Mutating an antibody Fv against a Peptoniphilus thioredoxin

The target was the thiol-disulfide isomerase and thioredoxin from Peptoniphilus, possibly a single domain of it.

Target sequence: MRNLQKIESFILENKYVLLYFGTETCSVCHGLKPQVQKLLSEYPMIKEKFIWVDDISEIRGQFQLFTFPVLIMYVEGKEFFRMARFVPIVELKEKLDRIMELSN

Starting Fv, with heavy chain (HC) and light chain (LC) each numbered sequentially: VH: QVQLLESGGKLVKPGGSLRLSCAASGFTFSDYPMIWIRQAPGKGLEWISYIEFDGGLKIYADSLMGRFTISRDNAKNSLYLQMNSLRTEDTAVYYCARLGLIKSAPGNIAYAYDHWGQGTLVTVSS VL: DIVMTQSPLSLPVTPGEPASISCRSSQSLQTFLGKQLLEWYLQKPGQSPQLLIYLASNRYSGVPDRFSGSGSGTDFTLKISRVEAEDAGVYYCMQGLSYKSTFGGGTKVEIK

The two are predicted to dock like this:
């Protein structure tokens, strides 16, 4: 429960938040993570957090995490999009760029 | 077109065993969690088991008392339910269902049981 | 386990009249970020269940406007503004908060 409160605060206290969920056994999650980190270096306004959810936890239910990886983009505390399982970096970049355009 | 087709239901005696199958087509099976749900004659729906997309996490209703095992073969697009030590109260129609991601608009993204099979009847009787 | 309680168990309705079905959960279905993880399913006679409502109030694709869901926390309602013959069947609420999803006992809607 304390971890959920910290994640919620992170989402609410920052204008742009990207959460990355994975599990230790998910090889795609491990391989994709550095690619997402590299992409996000182009978006210093976006605050990111990488979260491993290896057990049955309330985090899985609260965020509806049923396949992995899951990326969830929040804008001003509201879920704007999510990408799950297959996450093409080009598509992620396009979605982030669209959000940056709409905010200007 | 998403299709789920259960099979293997038949009459068995108490104490017997039975394996149910669910054949999936029309979607990338290995991307979705799968669920078994049963319905005793004239009764409501009962969730009985869940399996993660890759088979890693498996969850069972406490009422099963460890007698059933869920599994999947993603190469064959198939979901299974191995049922052991069957009892008369296990008599039901057994449905497989997909836990699908529903996307509509920002803030309206959810998972739900968006596709169900037609069901297969298991009868446990002396 | 989260217990889901529906009422009424049986609901005879004259065609064209409204229907209302109640669902209560043993604990809040609201996530920290305000989503209400409550779904409604319809099982028509001789058919598999089908999704009607997700996130308590959102109609699934192809569901007629006469169906509406409402509620939050532990109390939820499904309304049909004008019941049609094709609406006969058993309505189930279900919580999506835990991996052990649980269904309400069902409400049988019968056309008189």
């Amino acid at each position: 429960m304390r971890n959920l409160q910290k994640i919620e605060s992170f989402i609410l206290e920052n204008k742009y938040v990207l959460l990355y969920f994975g599990t230790e056994t998910c090889s795609v999650c491990h391989g994709l993570k550095p690619q997402v980190q590299k992409l996000l270096s182009e978006y210093p306004m976006i605050k990111e957090k990488f979260i491993w959810v290896d057990d049955i936890s309330e985090i899985r239910g609260q965020f509806q995490l049923f396949t992995f990886p899951v990326l969830i983009m929040y804008v001003e505390g509201k879920e704007f999009f999510r990408m799950a399982r297959f996450v093409p970096i080009v598509e992620l970049k396009e979605k982030l760029d669209r959000i940056m355009e709409l905010s200007n | 077109q998403v299709q789920l087709l259960e099979s293997g239901g038949k009459l068995v005696k108490p104490g017997g065993s039975l394996r149910l199958s669910c054949a999936a087509s029309g979607f990338t099976f290995s991307d979705y969690p799968m669920i078994w749900i049963r319905q005793a004659p004239g009764k409501g729906l009962e969730w009985i088991s869940y399996i993660e997309f890759d088979g890693g996490l498996k969850i069972y209703a406490d009422s099963l008392m460890g007698r059933f095992t869920i599994s999947r073969d993603n190469a064959k697009n198939s979901l299974y339910l191995q049922m052991n030590s069957l009892r008369t109260e296990d008599t039901a129609v057994y449905y497989c269902a997909r836990l699908g991601l529903i996307k509509s608009a920002p803030g309206n993204i959810a998972y739900a049981y968006d596709h169900w099979g037609q069901g297969t009847l298991v009868t446990v009787s002396s | 386990d989260i217990v889901m309680t529906q009422s009424p168990l049986s609901l005879p309705v004259t065609p064209g009249e409204p229907a209302s079905i109640s669902c209560r959960s043993s604990q809040s279905l609201q996530t920290f970020l305000g989503k209400q993880l409550l779904e409604w399913y319809l099982q028509k006679p001789g058919q598999s269940p089908q999704l009607l409502i997700y996130l308590a109030s959102n109609r699934y694709s192809g569901v007629p406007d006469r169906f509406s869901g409402s509620g939050s926390g532990t109390d939820f309602t499904l309304k049909i503004s004008r019941v049609e013959a094709e609406d006969a069947g058993v309505y189930y609420c279900m919580q999506g908060l835990s991996y052990k999803s649980t269904f309400g006992g069902g409400t049988k809607v019968e056309i008189k």

All structures and binding outcomes here were predicted by computer, not measured.

The first step made HC Leu101Tyr in the starting design, the initial reference. This CDR-H3 leucine had packed against Arg82 on a target strand. The mutation was predicted to be neutral for binding, so the reference stayed. Tyrosine only grazed Arg82, and the loop lost contacts with target Glu79, Phe80 and Phe81. Why those losses cost so little was unclear.

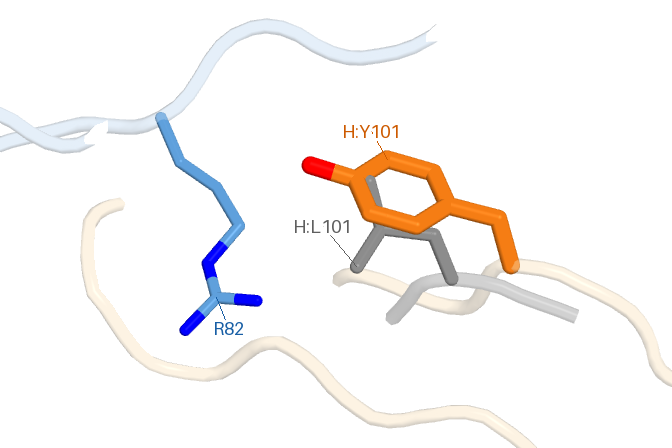
HC Leu101Tyr beside target Arg82, with the old side chain gray, the new one orange and target residues blue. The close-ups each come from a single predicted structure, whose polar contacts are dashed; a bond that most other predictions lack is treated as absent in the text.

Step 2 made HC Ile109Glu in CDR-H3, where isoleucine had rested on target Glu79, Phe81 and Arg82. Predicted binding was essentially unaffected, and the mutation was not kept. Glutamate put like charges together near Glu79, and the loop lost its backbone hydrogen bond to that residue. New hydrogen bonds, from HC Tyr111 to target Thr67 and from the LC Gly96 backbone to target Gln64, may have compensated.

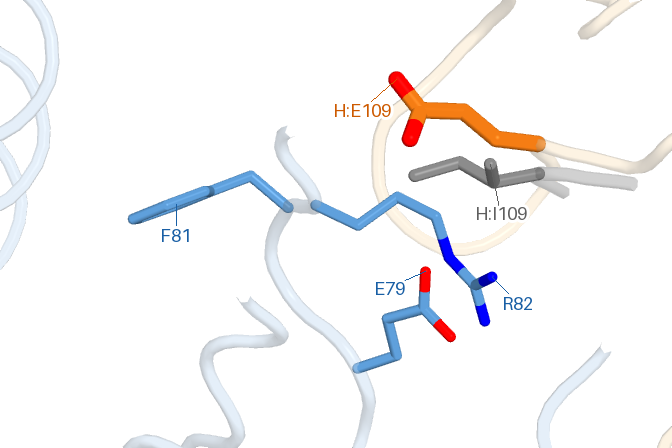
HC Ile109Glu with target Glu79, Phe81 and Arg82.

Step 3 paired HC Pro33Ile in CDR-H1 with LC Gly96Arg in CDR-L3. The proline had touched Phe66 and Thr67 in a target loop, while the glycine had no steady partner. Together the changes increased the predicted affinity, and this variant became the reference. Isoleucine packed on Phe66, arginine brushed Gln64 and Phe66, and HC Ile109 gained contact with target Phe80. Salt bridges to target Arg60 and Arg85 disappeared. Fuller packing around the Phe66 ring may have outweighed them, though neither mutation could be credited alone.

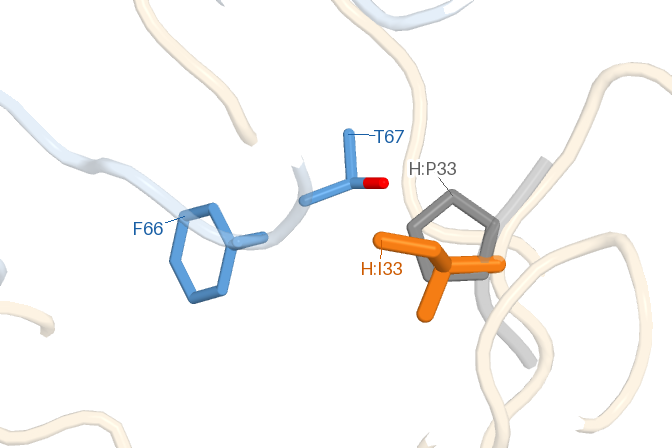
HC Pro33Ile with target Phe66 and Thr67, the old binder laid onto the new pose.

Step 4 combined HC Gly107Leu in CDR-H3 with LC Lys35Thr in CDR-L1. Both old residues had engaged target Glu79, glycine through a backbone-to-backbone hydrogen bond and lysine through a salt bridge, although lysine also lay near the like-charged Arg82. The variant was predicted to bind worse and was dropped. Leucine only skimmed target Lys78 and Glu79, and threonine made no lasting contact. Losing both polar links to Glu79 probably outweighed the contacts gained elsewhere.

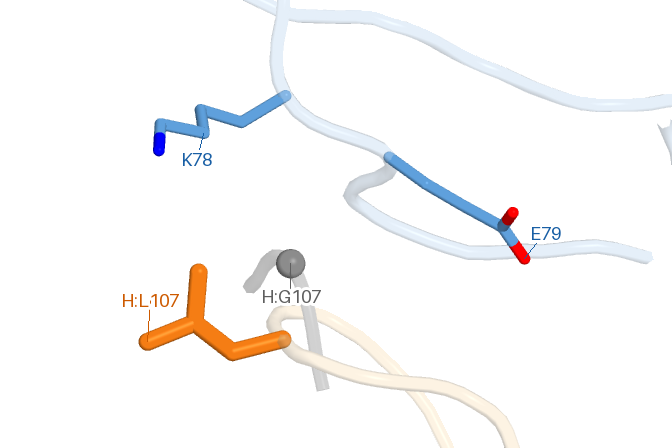
HC Gly107Leu with target Lys78 and Glu79.

Step 5 made HC Gly107Tyr and HC Tyr111Trp, both in CDR-H3. Glycine had supplied the backbone bond to target Glu79, while tyrosine had packed on target Phe66 and bonded through its backbone to Gln64. The pair was predicted to be strongly unfavorable for binding and was discarded. No reliable pose emerged, so new contacts could not be read. Two larger side chains may have crowded the loop, but that remained conjecture.

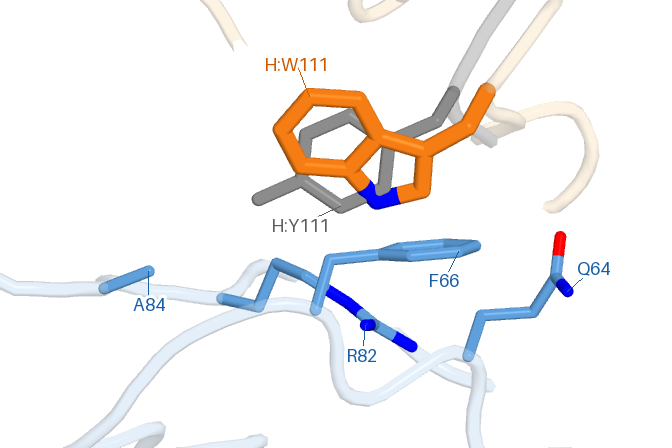
HC Tyr111Trp with target Gln64, Phe66, Arg82 and Ala84.

Step 6 made HC Glu52Asp in CDR-H2. In the reference, glutamate had both packed against and hydrogen-bonded to target Thr67. Predicted binding improved, and this variant became the reference, carrying the step 3 mutations with it. Aspartate kept both interactions, while HC Phe53 reached target Ala84, HC Asp54 reached Phe86, and LC Phe32 gained packing on Gln62. With the same charge on a side chain one methylene shorter, the loop could probably sit closer to the target.

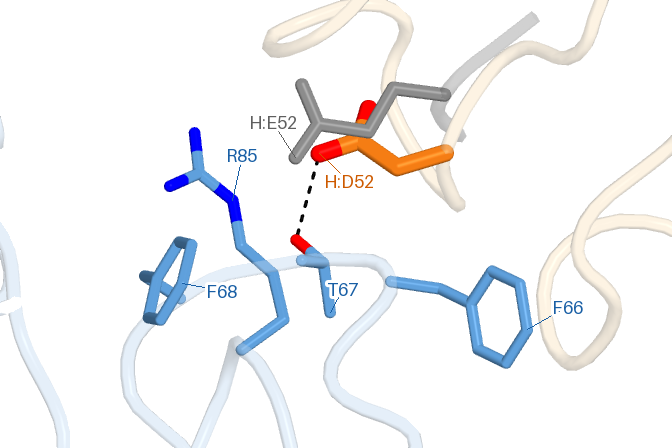
HC Glu52Asp with target Phe66, Thr67, Phe68 and Arg85.

Step 7 combined HC Tyr50Leu and HC Gly56Pro in CDR-H2. Tyrosine had packed on target Phe66 and hydrogen-bonded to its backbone, whereas glycine had hardly reached Arg85. The changes decreased the predicted affinity and were not kept. Leucine still touched Phe66 but had no hydroxyl to offer, and proline found no partner. HC Asp52 also let go of target Thr67, and HC Phe53 of Ala84. The missing bond, a loop constrained by proline, or both could have been responsible.

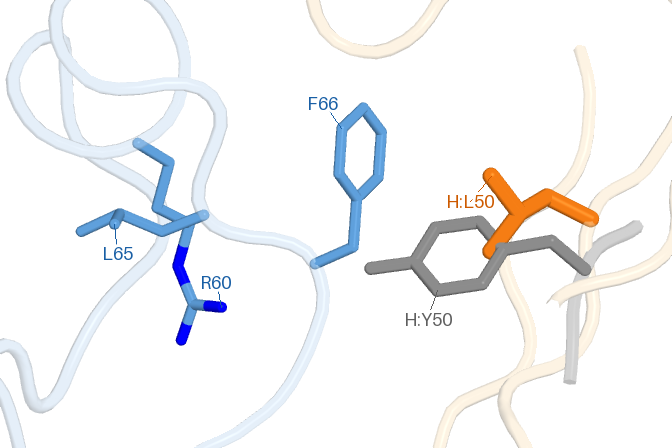
HC Tyr50Leu with target Arg60, Leu65 and Phe66.

Step 8 made HC Ile109Tyr together with LC Thr31Ser in CDR-L1. Isoleucine had lain against target Glu79 and Phe80, and threonine against Gln62. This variant was predicted to bind far worse and was set aside. Tyrosine kept the packing and even added a hydrogen bond to the Phe80 backbone. Serine, however, scarcely met Gln62, while LC Phe32 lost target Leu4 and LC Leu37 lost Gln64. Either mutation might have loosened CDR-L1, and an extra hydrogen bond evidently did not guarantee a better interface.

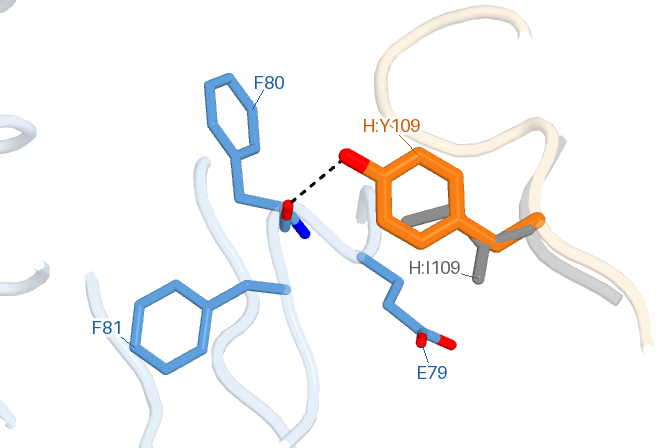
HC Ile109Tyr with target Glu79, Phe80 and Phe81.

Step 9 paired HC Ile33Asn with LC Tyr99Glu in CDR-L3. Both old side chains had packed on target Phe66, and the tyrosine on Arg60 as well. The pair was computed to be strongly unfavorable for binding and was dropped. Asparagine made only glancing contact with Phe66 and Thr67, and glutamate formed no salt bridge with Arg60, merely grazing it. CDR-H2 also lost the Thr67 hydrogen bond and its packing on Ala84 and Phe86. Polar groups were probably poor replacements for the nonpolar surface around Phe66.

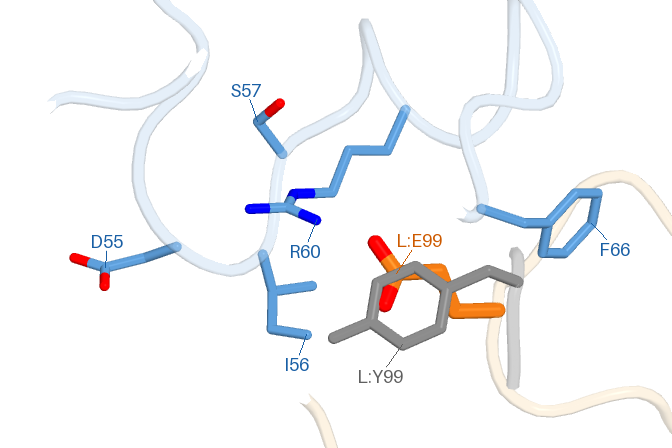
LC Tyr99Glu with target Asp55, Ile56, Ser57, Arg60 and Phe66.

Step 10 made HC Tyr50Gly alone, at the tyrosine that touched both the side chain and backbone of target Phe66. Predicted binding suffered, and the reference stood. Glycine had no stable contact, and LC Tyr99 came away from target Arg60. This single mutation showed that the tyrosine contributed in the model, though it could not separate the ring's role from the hydroxyl's.

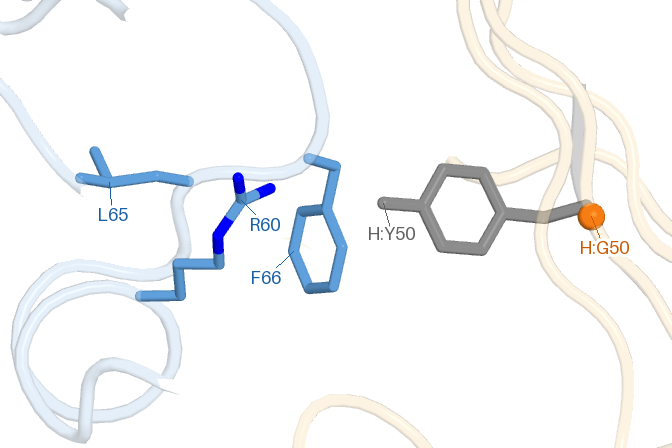
HC Tyr50Gly with target Arg60, Leu65 and Phe66.

Step 11 combined HC Leu99Ala in CDR-H3 with LC Leu33Phe in CDR-L1. The HC leucine had touched target Phe66, and the LC leucine Ile11 and Tyr74. The changes lowered the predicted affinity and were not carried forward. Alanine no longer reached Phe66, while phenylalanine lay along a target helix at Glu8, Ile11 and Leu12, leaving Tyr74. A gap beside Phe66 was a plausible cause, though the shifted LC contact might also have mattered.

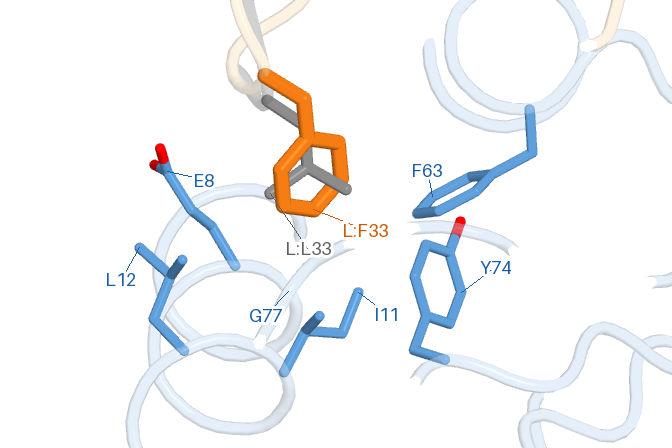
LC Leu33Phe with target Glu8, Ile11, Leu12, Phe63, Tyr74 and Gly77.

Step 12 made HC Tyr111Asn and, in CDR-L1, LC Leu37Glu. Tyrosine had packed on target Phe66 and made a backbone bond to Gln64, which the leucine also touched. The variant was expected to bind much worse and was discarded. Asparagine still met Phe66 and glutamate still met Gln64, but the Gln64 backbone bond now came from LC Arg96 instead, and LC Tyr99 lost target Arg60 and Phe66. Thinner aromatic cover on Phe66, or a charge tucked against Gln64, could have explained the drop.

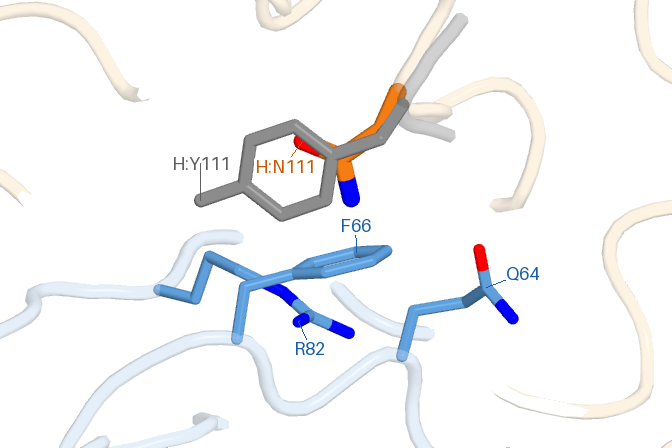
HC Tyr111Asn with target Gln64, Phe66 and Arg82.

Step 13 paired HC Leu101Pro with LC Leu37Gln. These leucines had packed on target Arg82 and Gln64, respectively. The pair was predicted to be unfavorable for binding and was not kept. Glutamine stayed on Gln64, but proline had no steady contact. HC Tyr111 moved from target Phe66 to Arg82, and LC Lys35 lost its salt bridge to Glu79. Since tyrosine at HC 101 had been tolerated with little Arg82 contact, these wider rearrangements seemed the likelier cause.

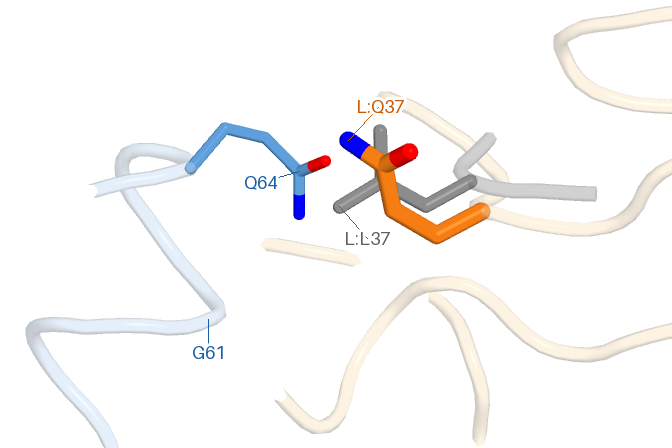
LC Leu37Gln with target Gly61 and Gln64.

Step 14 combined HC Tyr50Met with LC Phe32Leu in CDR-L1. Tyrosine had packed on and hydrogen-bonded to target Phe66. Phenylalanine had spanned the helical target residues Leu4, Glu8, Gln62 and Phe63, with a backbone bond to Gln62. Predicted binding suffered, and the reference stayed. Methionine kept the packing but lacked the hydrogen bond, while leucine retained only Leu4 and the backbone bond. Each replacement did just part of the aromatic residue's job, so both may have contributed.

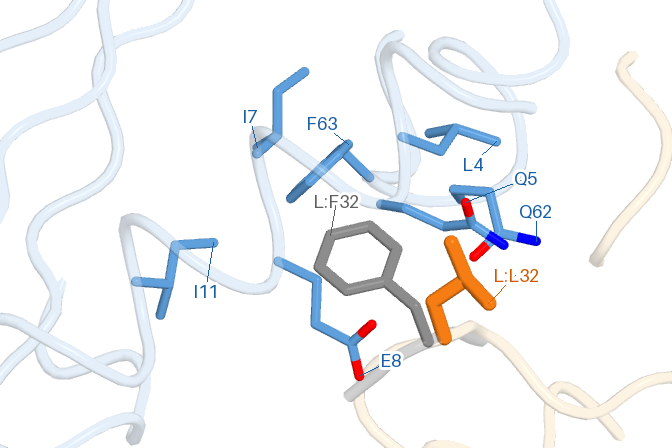
LC Phe32Leu with target Leu4, Gln5, Ile7, Glu8, Ile11, Gln62 and Phe63.

The best design overall came from step 6 and carried HC Pro33Ile, HC Glu52Asp and LC Gly96Arg. Its interface was modelled with confidence, and it was predicted to bind far better than the start.

Final sequence: VH: QVQLLESGGKLVKPGGSLRLSCAASGFTFSDYIMIWIRQAPGKGLEWISYIDFDGGLKIYADSLMGRFTISRDNAKNSLYLQMNSLRTEDTAVYYCARLGLIKSAPGNIAYAYDHWGQGTLVTVSS VL: DIVMTQSPLSLPVTPGEPASISCRSSQSLQTFLGKQLLEWYLQKPGQSPQLLIYLASNRYSGVPDRFSGSGSGTDFTLKISRVEAEDAGVYYCMQRLSYKSTFGGGTKVEIK

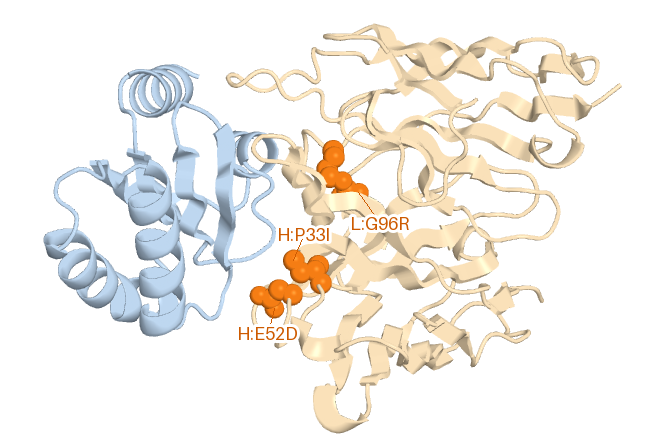
The final complex, with the target pale blue, the binder pale orange and side chains that differ from the start as orange spheres.

Above all, the predictions favored enclosing target Phe66 with nonpolar and aromatic surface, supplied by HC Ile33, Tyr50, Leu99 and Tyr111 and LC Tyr99, with LC Arg96 alongside. HC 50 did best as tyrosine, which also bonded to the Phe66 backbone. At target Thr67, the short HC Asp52 was preferred to glutamate. Around this center, the favored design met target Glu79 with the HC Gly107 backbone and the positive LC Lys35, and covered the target helices and Gln64 with LC Thr31, Phe32, Leu33 and Leu37, although those preferences rested on paired mutations.

HC 101 and 109 each tolerated a substitution in the starting design, without gain. The predictions argued against smaller or more polar residues around Phe66, bulk at HC 107, and trading existing packing for an isolated hydrogen bond or a nearby opposite charge.